Designing a nanobody against a DUF1797 family protein

The target, a DUF1797 family protein from Streptococcaceae, has this sequence: MKSHLLAIMNRLNRLVEGGDPKETYNFEREGEVMLTVSYSPEDEAFALRYPKQKDASLFDDIDLVAIEIYDMIY

The starting nanobody is: QVQLQESGGGLVQAGGSLRLSCKASGISISYYDLTWYRQAPGKERELVALIDPDGVIITVDSVKGRFTISRDNVQNTVYLEMNNLKPEDTAVYYCNATDVETGVTYWGQGTQVTVSS

Folding the sequences together gives this model.
Amino acid sequence: MKSHLLAIMNRLNRLVEGGDPKETYNFEREGEVMLTVSYSPEDEAFALRYPKQKDASLFDDIDLVAIEIYDMIY
Amino acid sequence: QVQLQESGGGLVQAGGSLRLSCKASGISISYYDLTWYRQAPGKERELVALIDPDGVIITVDSVKGRFTISRDNVQNTVYLEMNNLKPEDTAVYYCNATDVETGVTYWGQGTQVTVSS
Repeated sequence: MKSHLLAIMNRLNRLVEGGDPKETYNFEREGEVMLTVSYSPEDEAFALRYPKQKDASLFDDIDLVAIEIYDMIY
Repeated sequence: QVQLQESGGGLVQAGGSLRLSCKASGISISYYDLTWYRQAPGKERELVALIDPDGVIITVDSVKGRFTISRDNVQNTVYLEMNNLKPEDTAVYYCNATDVETGVTYWGQGTQVTVSS
């Protein structure tokens, strides 16, 4: 069984385990950045930056982040 | 037997370009997450770029806009086009194929990229 959410969770776990708040994953589709994701160990939260949005949105629930990435990208 | 073979590395001046290739045999790359990692001396191996079976790409900020991952499913080859190279890009670059559902993972041997100032 193929699961986009499983793939997304693996990528999010890599960010968490890396522990570097400056490490940013740029999710791209067809040459466009659709979403930018980083993790802050200090805040224990993910920061999501959307196109045309200056400020990041903070999420402390990895399941909600995975769902948002799924909705935005897949 | 599954093999991933990187090529295209070398010595290049800062501001230059290189194109890395990773030829796969024994698997069809179309079913795998394909990732380029790099490891500089004394540092942890880090993800550079990933392309998944649906064509979704992830890049890290340090290479955004400079590196492009792509694949050719017919040639069974994944590429990393590296432009505007900087000395901090100096590393061994590794090709990785991962089946996310099973956890089965294959690594190439690595190819050295050296960027001189």

The site spans the target's N-terminal residues, a helix bearing Arg11 and Arg14, a strand running through Tyr25 to Glu28, and the C-terminal Ile73 and Tyr74. The nanobody meets it with all three CDR loops and part of its framework. Numbering is sequential along each chain, not by an antibody scheme, and every change is made in the binder. All structures and outcomes here are model predictions that no experiment has checked.

What happens with L50N/I57L in CDR2? Binder Leu50 grazes target Arg11 and Arg14, while Ile57 lies against target Glu28 and pairs with its backbone. The candidate scores below the start, which remains the working design. The model cannot place it reliably, so neither change can be singled out.

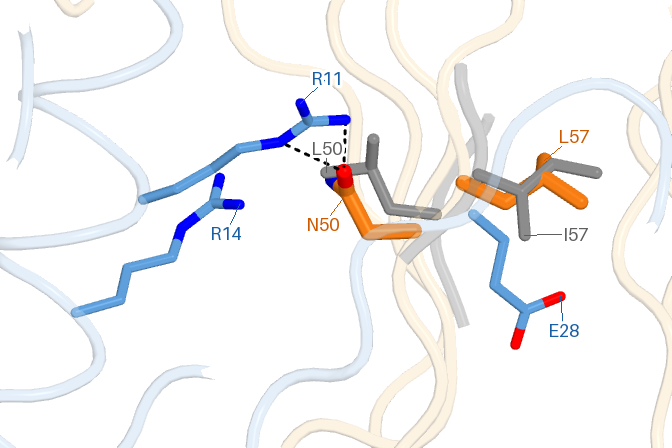
L50N/I57L beside target Arg11, Arg14 and Glu28, with old side chains gray, new ones orange and target residues blue. These views use one predicted model apiece and draw its polar contacts as dashes; the text counts only contacts that most of the models share.

How does D33I/D52E/I57T fare? Binder Asp33 and Asp52 form salt bridges with target Arg11, Asp52 also hydrogen-bonds to Tyr74, and Ile57 sits on Glu28. The result is a large predicted loss, with no dependable binding geometry. Removing one acid and lengthening the other may leave Arg11 poorly paired.

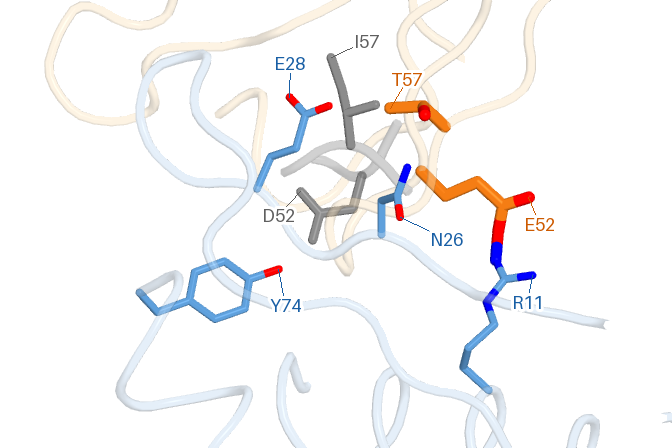
D52E/I57T near target Arg11, Asn26, Glu28 and Tyr74.

What about D54N/I58Y? Binder Asp54 hydrogen-bonds to target His4 and touches Tyr74, and Ile58 nestles among Arg11, Tyr25 and Phe27. This candidate scores far below the working design, and its position is uncertain. A tyrosine ring may crowd the space between helix and strand, though the lost charge could also matter.

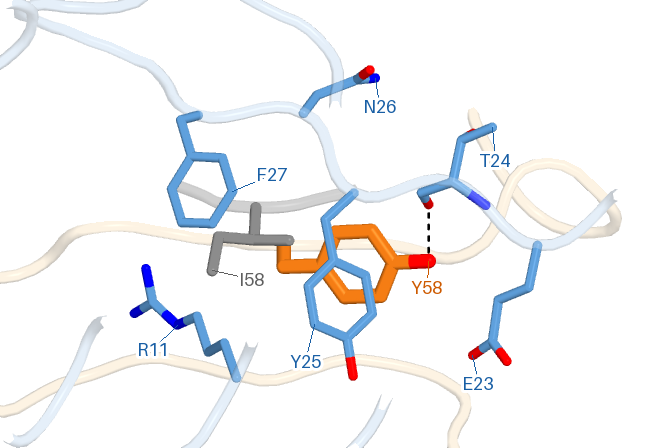
I58Y with target Arg11 and the stretch from Glu23 to Phe27.

Where does Y31L/D52S/G55R lead? Binder Tyr31 and Gly55 have no lasting contact with the target, whereas Asp52 holds Arg11 and Tyr74. It leads to a predicted loss, with no trustworthy placement. Serine cannot form a salt bridge, which is one plausible cause.

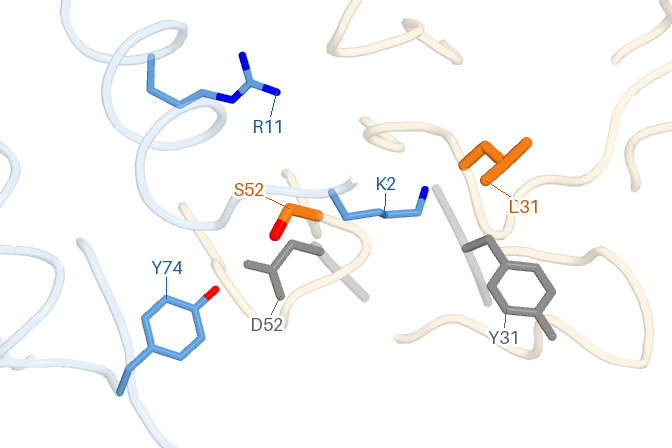
Y31L/D52S with target Lys2, Arg11 and Tyr74.

What does E101W do in CDR3? Binder Glu101 rests on target Met1 and Lys2 and hydrogen-bonds to the backbone of Ser3. The change brings a predicted gain and enters the working design. Trp101 gives up the hydrogen bond but lies across Met1, Ser3 and Leu6. Its broad ring probably covers this partly nonpolar patch better than a charged side chain can.

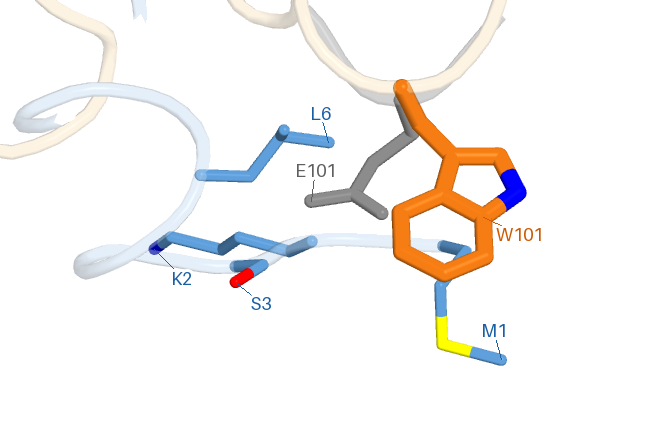
E101W beside target Met1, Lys2, Ser3 and Leu6.

How about L50I/V56L/I57V? Binder Leu50 brushes target Arg11, Val56 sits against Ile73 and Tyr74, and Ile57 adjoins Glu28. The candidate falls far below the working design and has no convincing docked arrangement. All three residues stay hydrophobic, so shape is the likely issue, though where is unclear.

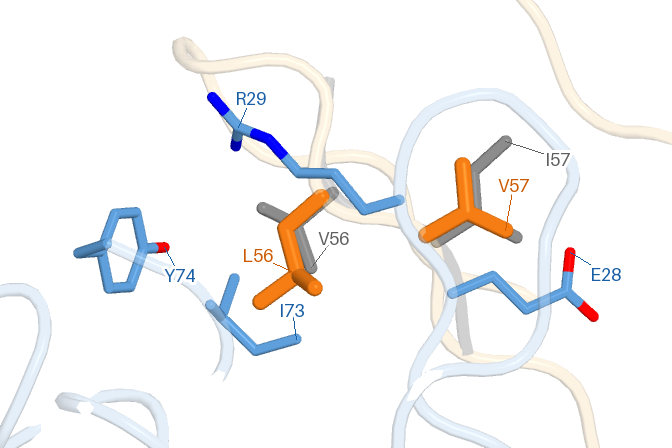
V56L/I57V near target Glu28, Arg29, Ile73 and Tyr74.

What comes of D33E/I58V/T98L? Binder Asp33 pairs with target Arg11, Ile58 touches Arg11, Tyr25 and Phe27, and Thr98 makes no regular contact. This candidate scores above the working design, and all three changes are kept. Glu33 bridges to both Arg11 and Arg14, Val58 keeps the aromatic contacts but leaves Arg11, and Leu98 just reaches Asn10. Binder Leu50 now settles against Arg11, while Leu47 loses a contact with Tyr25. The longer acid's reach is an appealing explanation, but the changes share the credit.

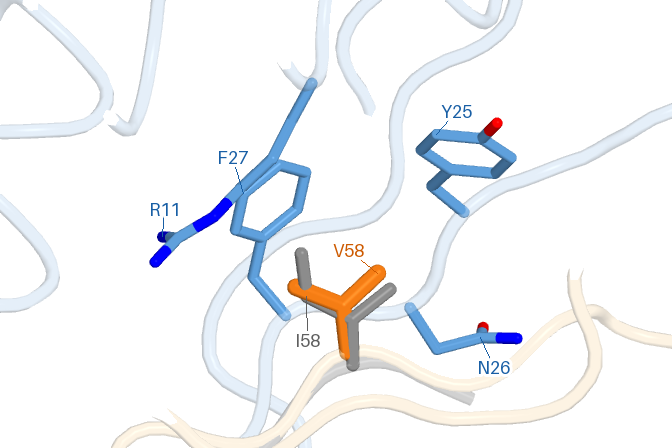
I58V with target Arg11, Tyr25, Asn26 and Phe27.

And Y31L/L50F/I57V? Binder Tyr31 has no stable target partner, Leu50 leans on target Arg11, and Ile57 pairs with Glu28. A large predicted loss follows. Yet Phe50 and Val57 keep the same partners, Leu31 still has none, and binder Trp101 even adds contacts with Met1 and Lys2. The contacts do not explain this result.

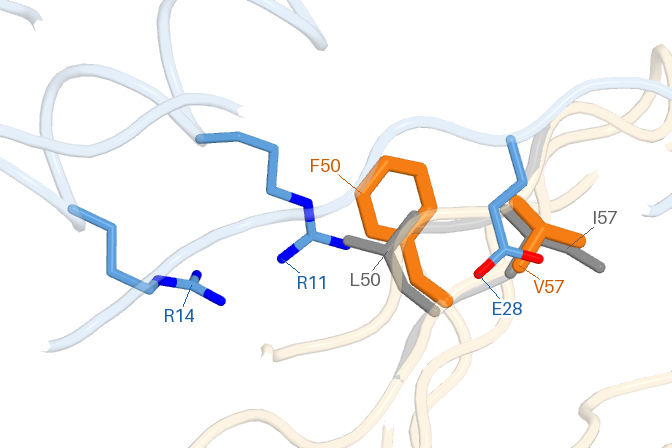
L50F/I57V beside target Arg11, Arg14 and Glu28.

What is the effect of D54S/V56R/I57W? Binder Asp54 engages target His4 and Tyr74, Val56 covers Ile73 and Tyr74, and Ile57 flanks Glu28. The candidate scores far below the working design, and the model is unsure where it sits. Losing an acid and adding two bulky residues, one positive, may disrupt the fit of CDR2.

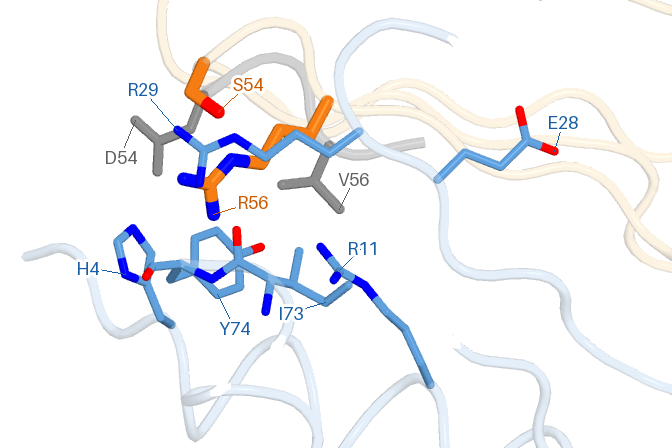
D54S/V56R, laid onto the working design's pose, with target His4, Arg11, Glu28, Arg29, Ile73 and Tyr74.

How does the model respond to D54F/V56T/V100I? Binder Asp54 and Val56 have those same partners, and Val100 rests on target Leu6 and Ala7. It returns a large predicted loss and no reliable complex. Phenylalanine cannot keep the hydrogen bond to His4, and threonine brings a hydroxyl to a hydrophobic contact, so either could contribute.

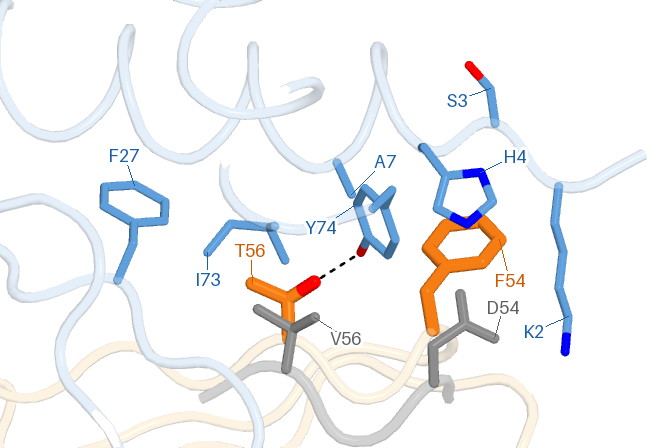
D54F/V56T near target Lys2, His4, Ile73 and Tyr74.

What does W101L show? Binder Trp101 spans target Met1, Ser3 and Leu6. Leucine scores below it, so tryptophan stays. Leu101 touches only Met1, which suggests that this position needs breadth as well as nonpolar character.

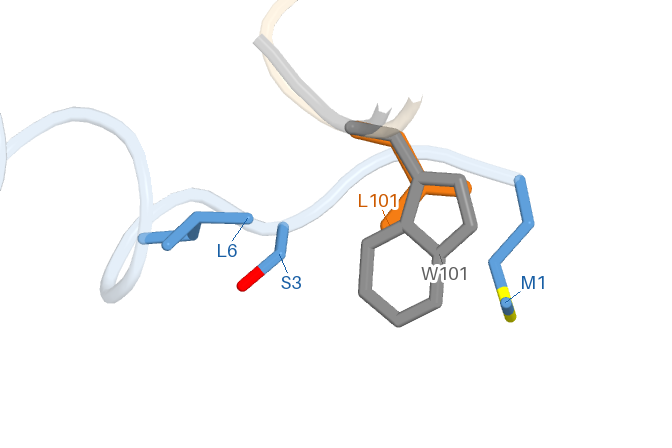
W101L with target Met1, Ser3 and Leu6.

What about T59S? Binder Thr59 makes backbone hydrogen bonds with target Asn26 and also hydrogen-bonds to Glu28. The candidate scores about level with the working design, which keeps threonine. Ser59 preserves all these bonds, so the methyl group appears to add little.

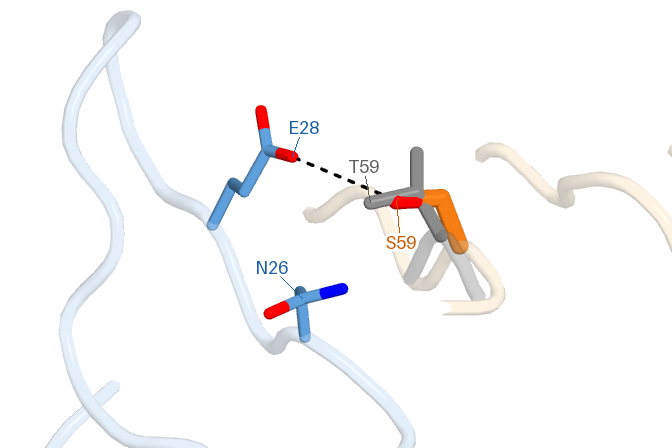
T59S beside target Asn26 and Glu28.

Where does L50F/D52T/P53G land? Binder Leu50 lies on target Arg11, Asp52 engages Arg11 and Tyr74, and Pro53 skims Lys2. It lands far below the working design, without a credible placement. The lost salt bridge, the larger ring and a floppier loop are all possible causes.

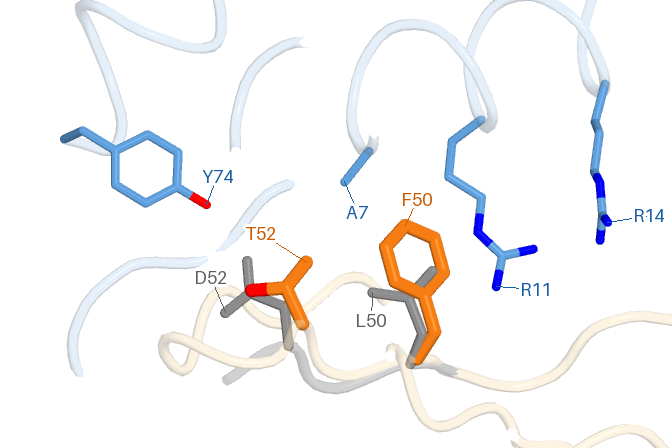
L50F/D52T with target Ala7, Arg11, Arg14 and Tyr74.

What happens with G55L/I57V? Binder Gly55 has no consistent target contact, and Ile57 lies along target Glu28. The pair gives a predicted gain and is carried forward. Leu55 lightly touches Glu28, Val57 keeps the backbone pairing and side-chain contact, and binder Asp54 no longer rests on Tyr74. These small shifts hardly explain the gain. Val57 also appeared in candidates that lost heavily, so its companions evidently matter.

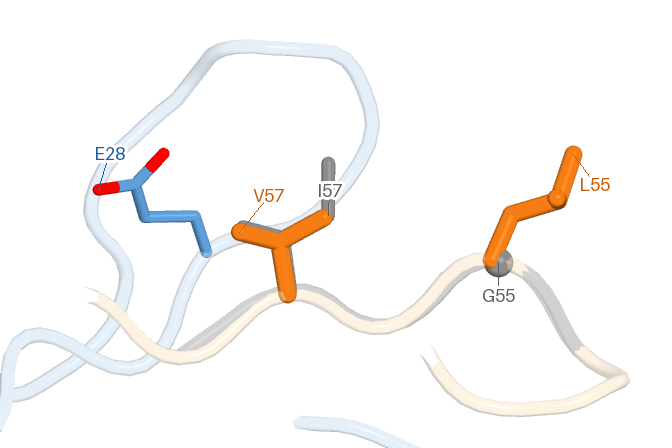
G55L/I57V next to target Glu28.

How does D54E/V58T/L98N compare? Binder Asp54 now forms a salt bridge with target Lys2 besides its bond to His4, Val58 sits on Tyr25 and Phe27, and Leu98 grazes Asn10 and Arg14. The outcome is a predicted loss. Glu54 keeps both partners, Thr58 retains the aromatic contacts and hydrogen-bonds to Arg11, and Asn98 loses touch with the target. Binder Tyr37 adds packing on Arg14, but the salt bridges from Glu33 to Arg14 and from Asp52 to Arg11 disappear, as does a bond from Thr59 to Asn26. The new hydroxyl may draw Arg11 away from a better partner.

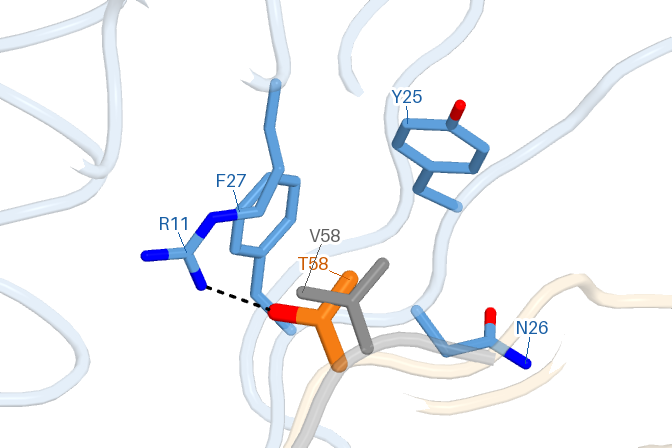
V58T with target Arg11, Tyr25, Asn26 and Phe27.

What does V100Y do? Binder Val100 fits against Leu6 and Ala7 on the target's helix. Tyrosine scores far below it. Tyr100 keeps those contacts and adds Asn10, and binder Asp54 regains Tyr74, but Trp101 comes off Leu6. The ring probably displaces its neighbour, so touching more residues need not mean fitting better.

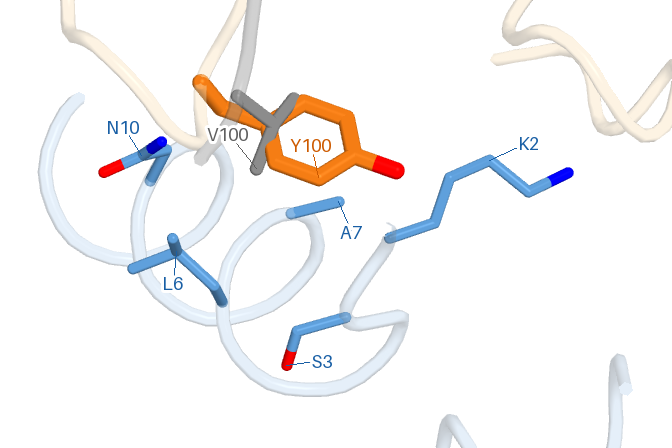
V100Y near target Lys2, Ser3, Leu6, Ala7 and Asn10.

The best design overall carries D33E/G55L/I57V/I58V/T98L/E101W. It scores far above the start, and the model is confident of its interface. Its sequence is: QVQLQESGGGLVQAGGSLRLSCKASGISISYYELTWYRQAPGKERELVALIDPDLVVVTVDSVKGRFTISRDNVQNTVYLEMNNLKPEDTAVYYCNALDVWTGVTYWGQGTQVTVSS

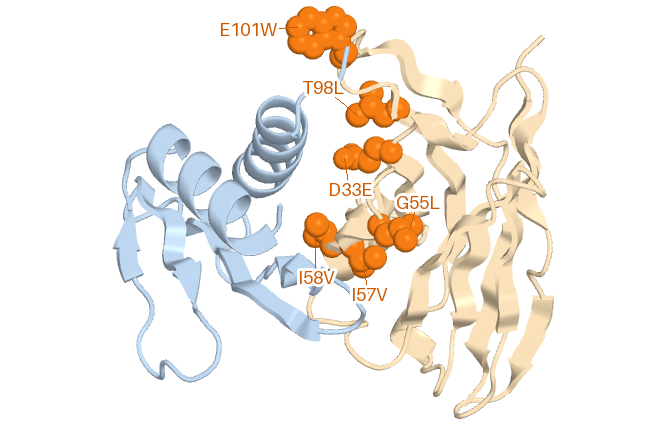
The final complex, with the target pale blue, the binder pale orange and side chains that differ from the start as orange spheres.

What, then, does this target want? The predictions favor acids facing its basic residues: binder Glu33 for Arg11 and Arg14, Asp52 for Arg11 and Tyr74, and Asp54 for Lys2 and His4. They favor compact hydrophobic residues nearby, with binder Leu50 on Arg11, Val56 on Ile73 and Tyr74, and Val58 on Tyr25 and Phe27. Along the target's strand, binder Val57 and Thr59 pair through their backbones, and serine serves about equally at 59. Framework Tyr37, Val60, Asp61 and Lys64 add contacts but go untested.

The clearest evidence is in CDR3, where the predictions favor a broad tryptophan at binder position 101 over target Met1, Ser3 and Leu6, beside a small valine at 100. They argue against tyrosine at 100 and against leucine or glutamate at 101. Every candidate that alters binder position 50, 52, 54 or 56 also scores lower, though always alongside other changes, so keeping those residues is a reasonable precaution rather than a firm rule.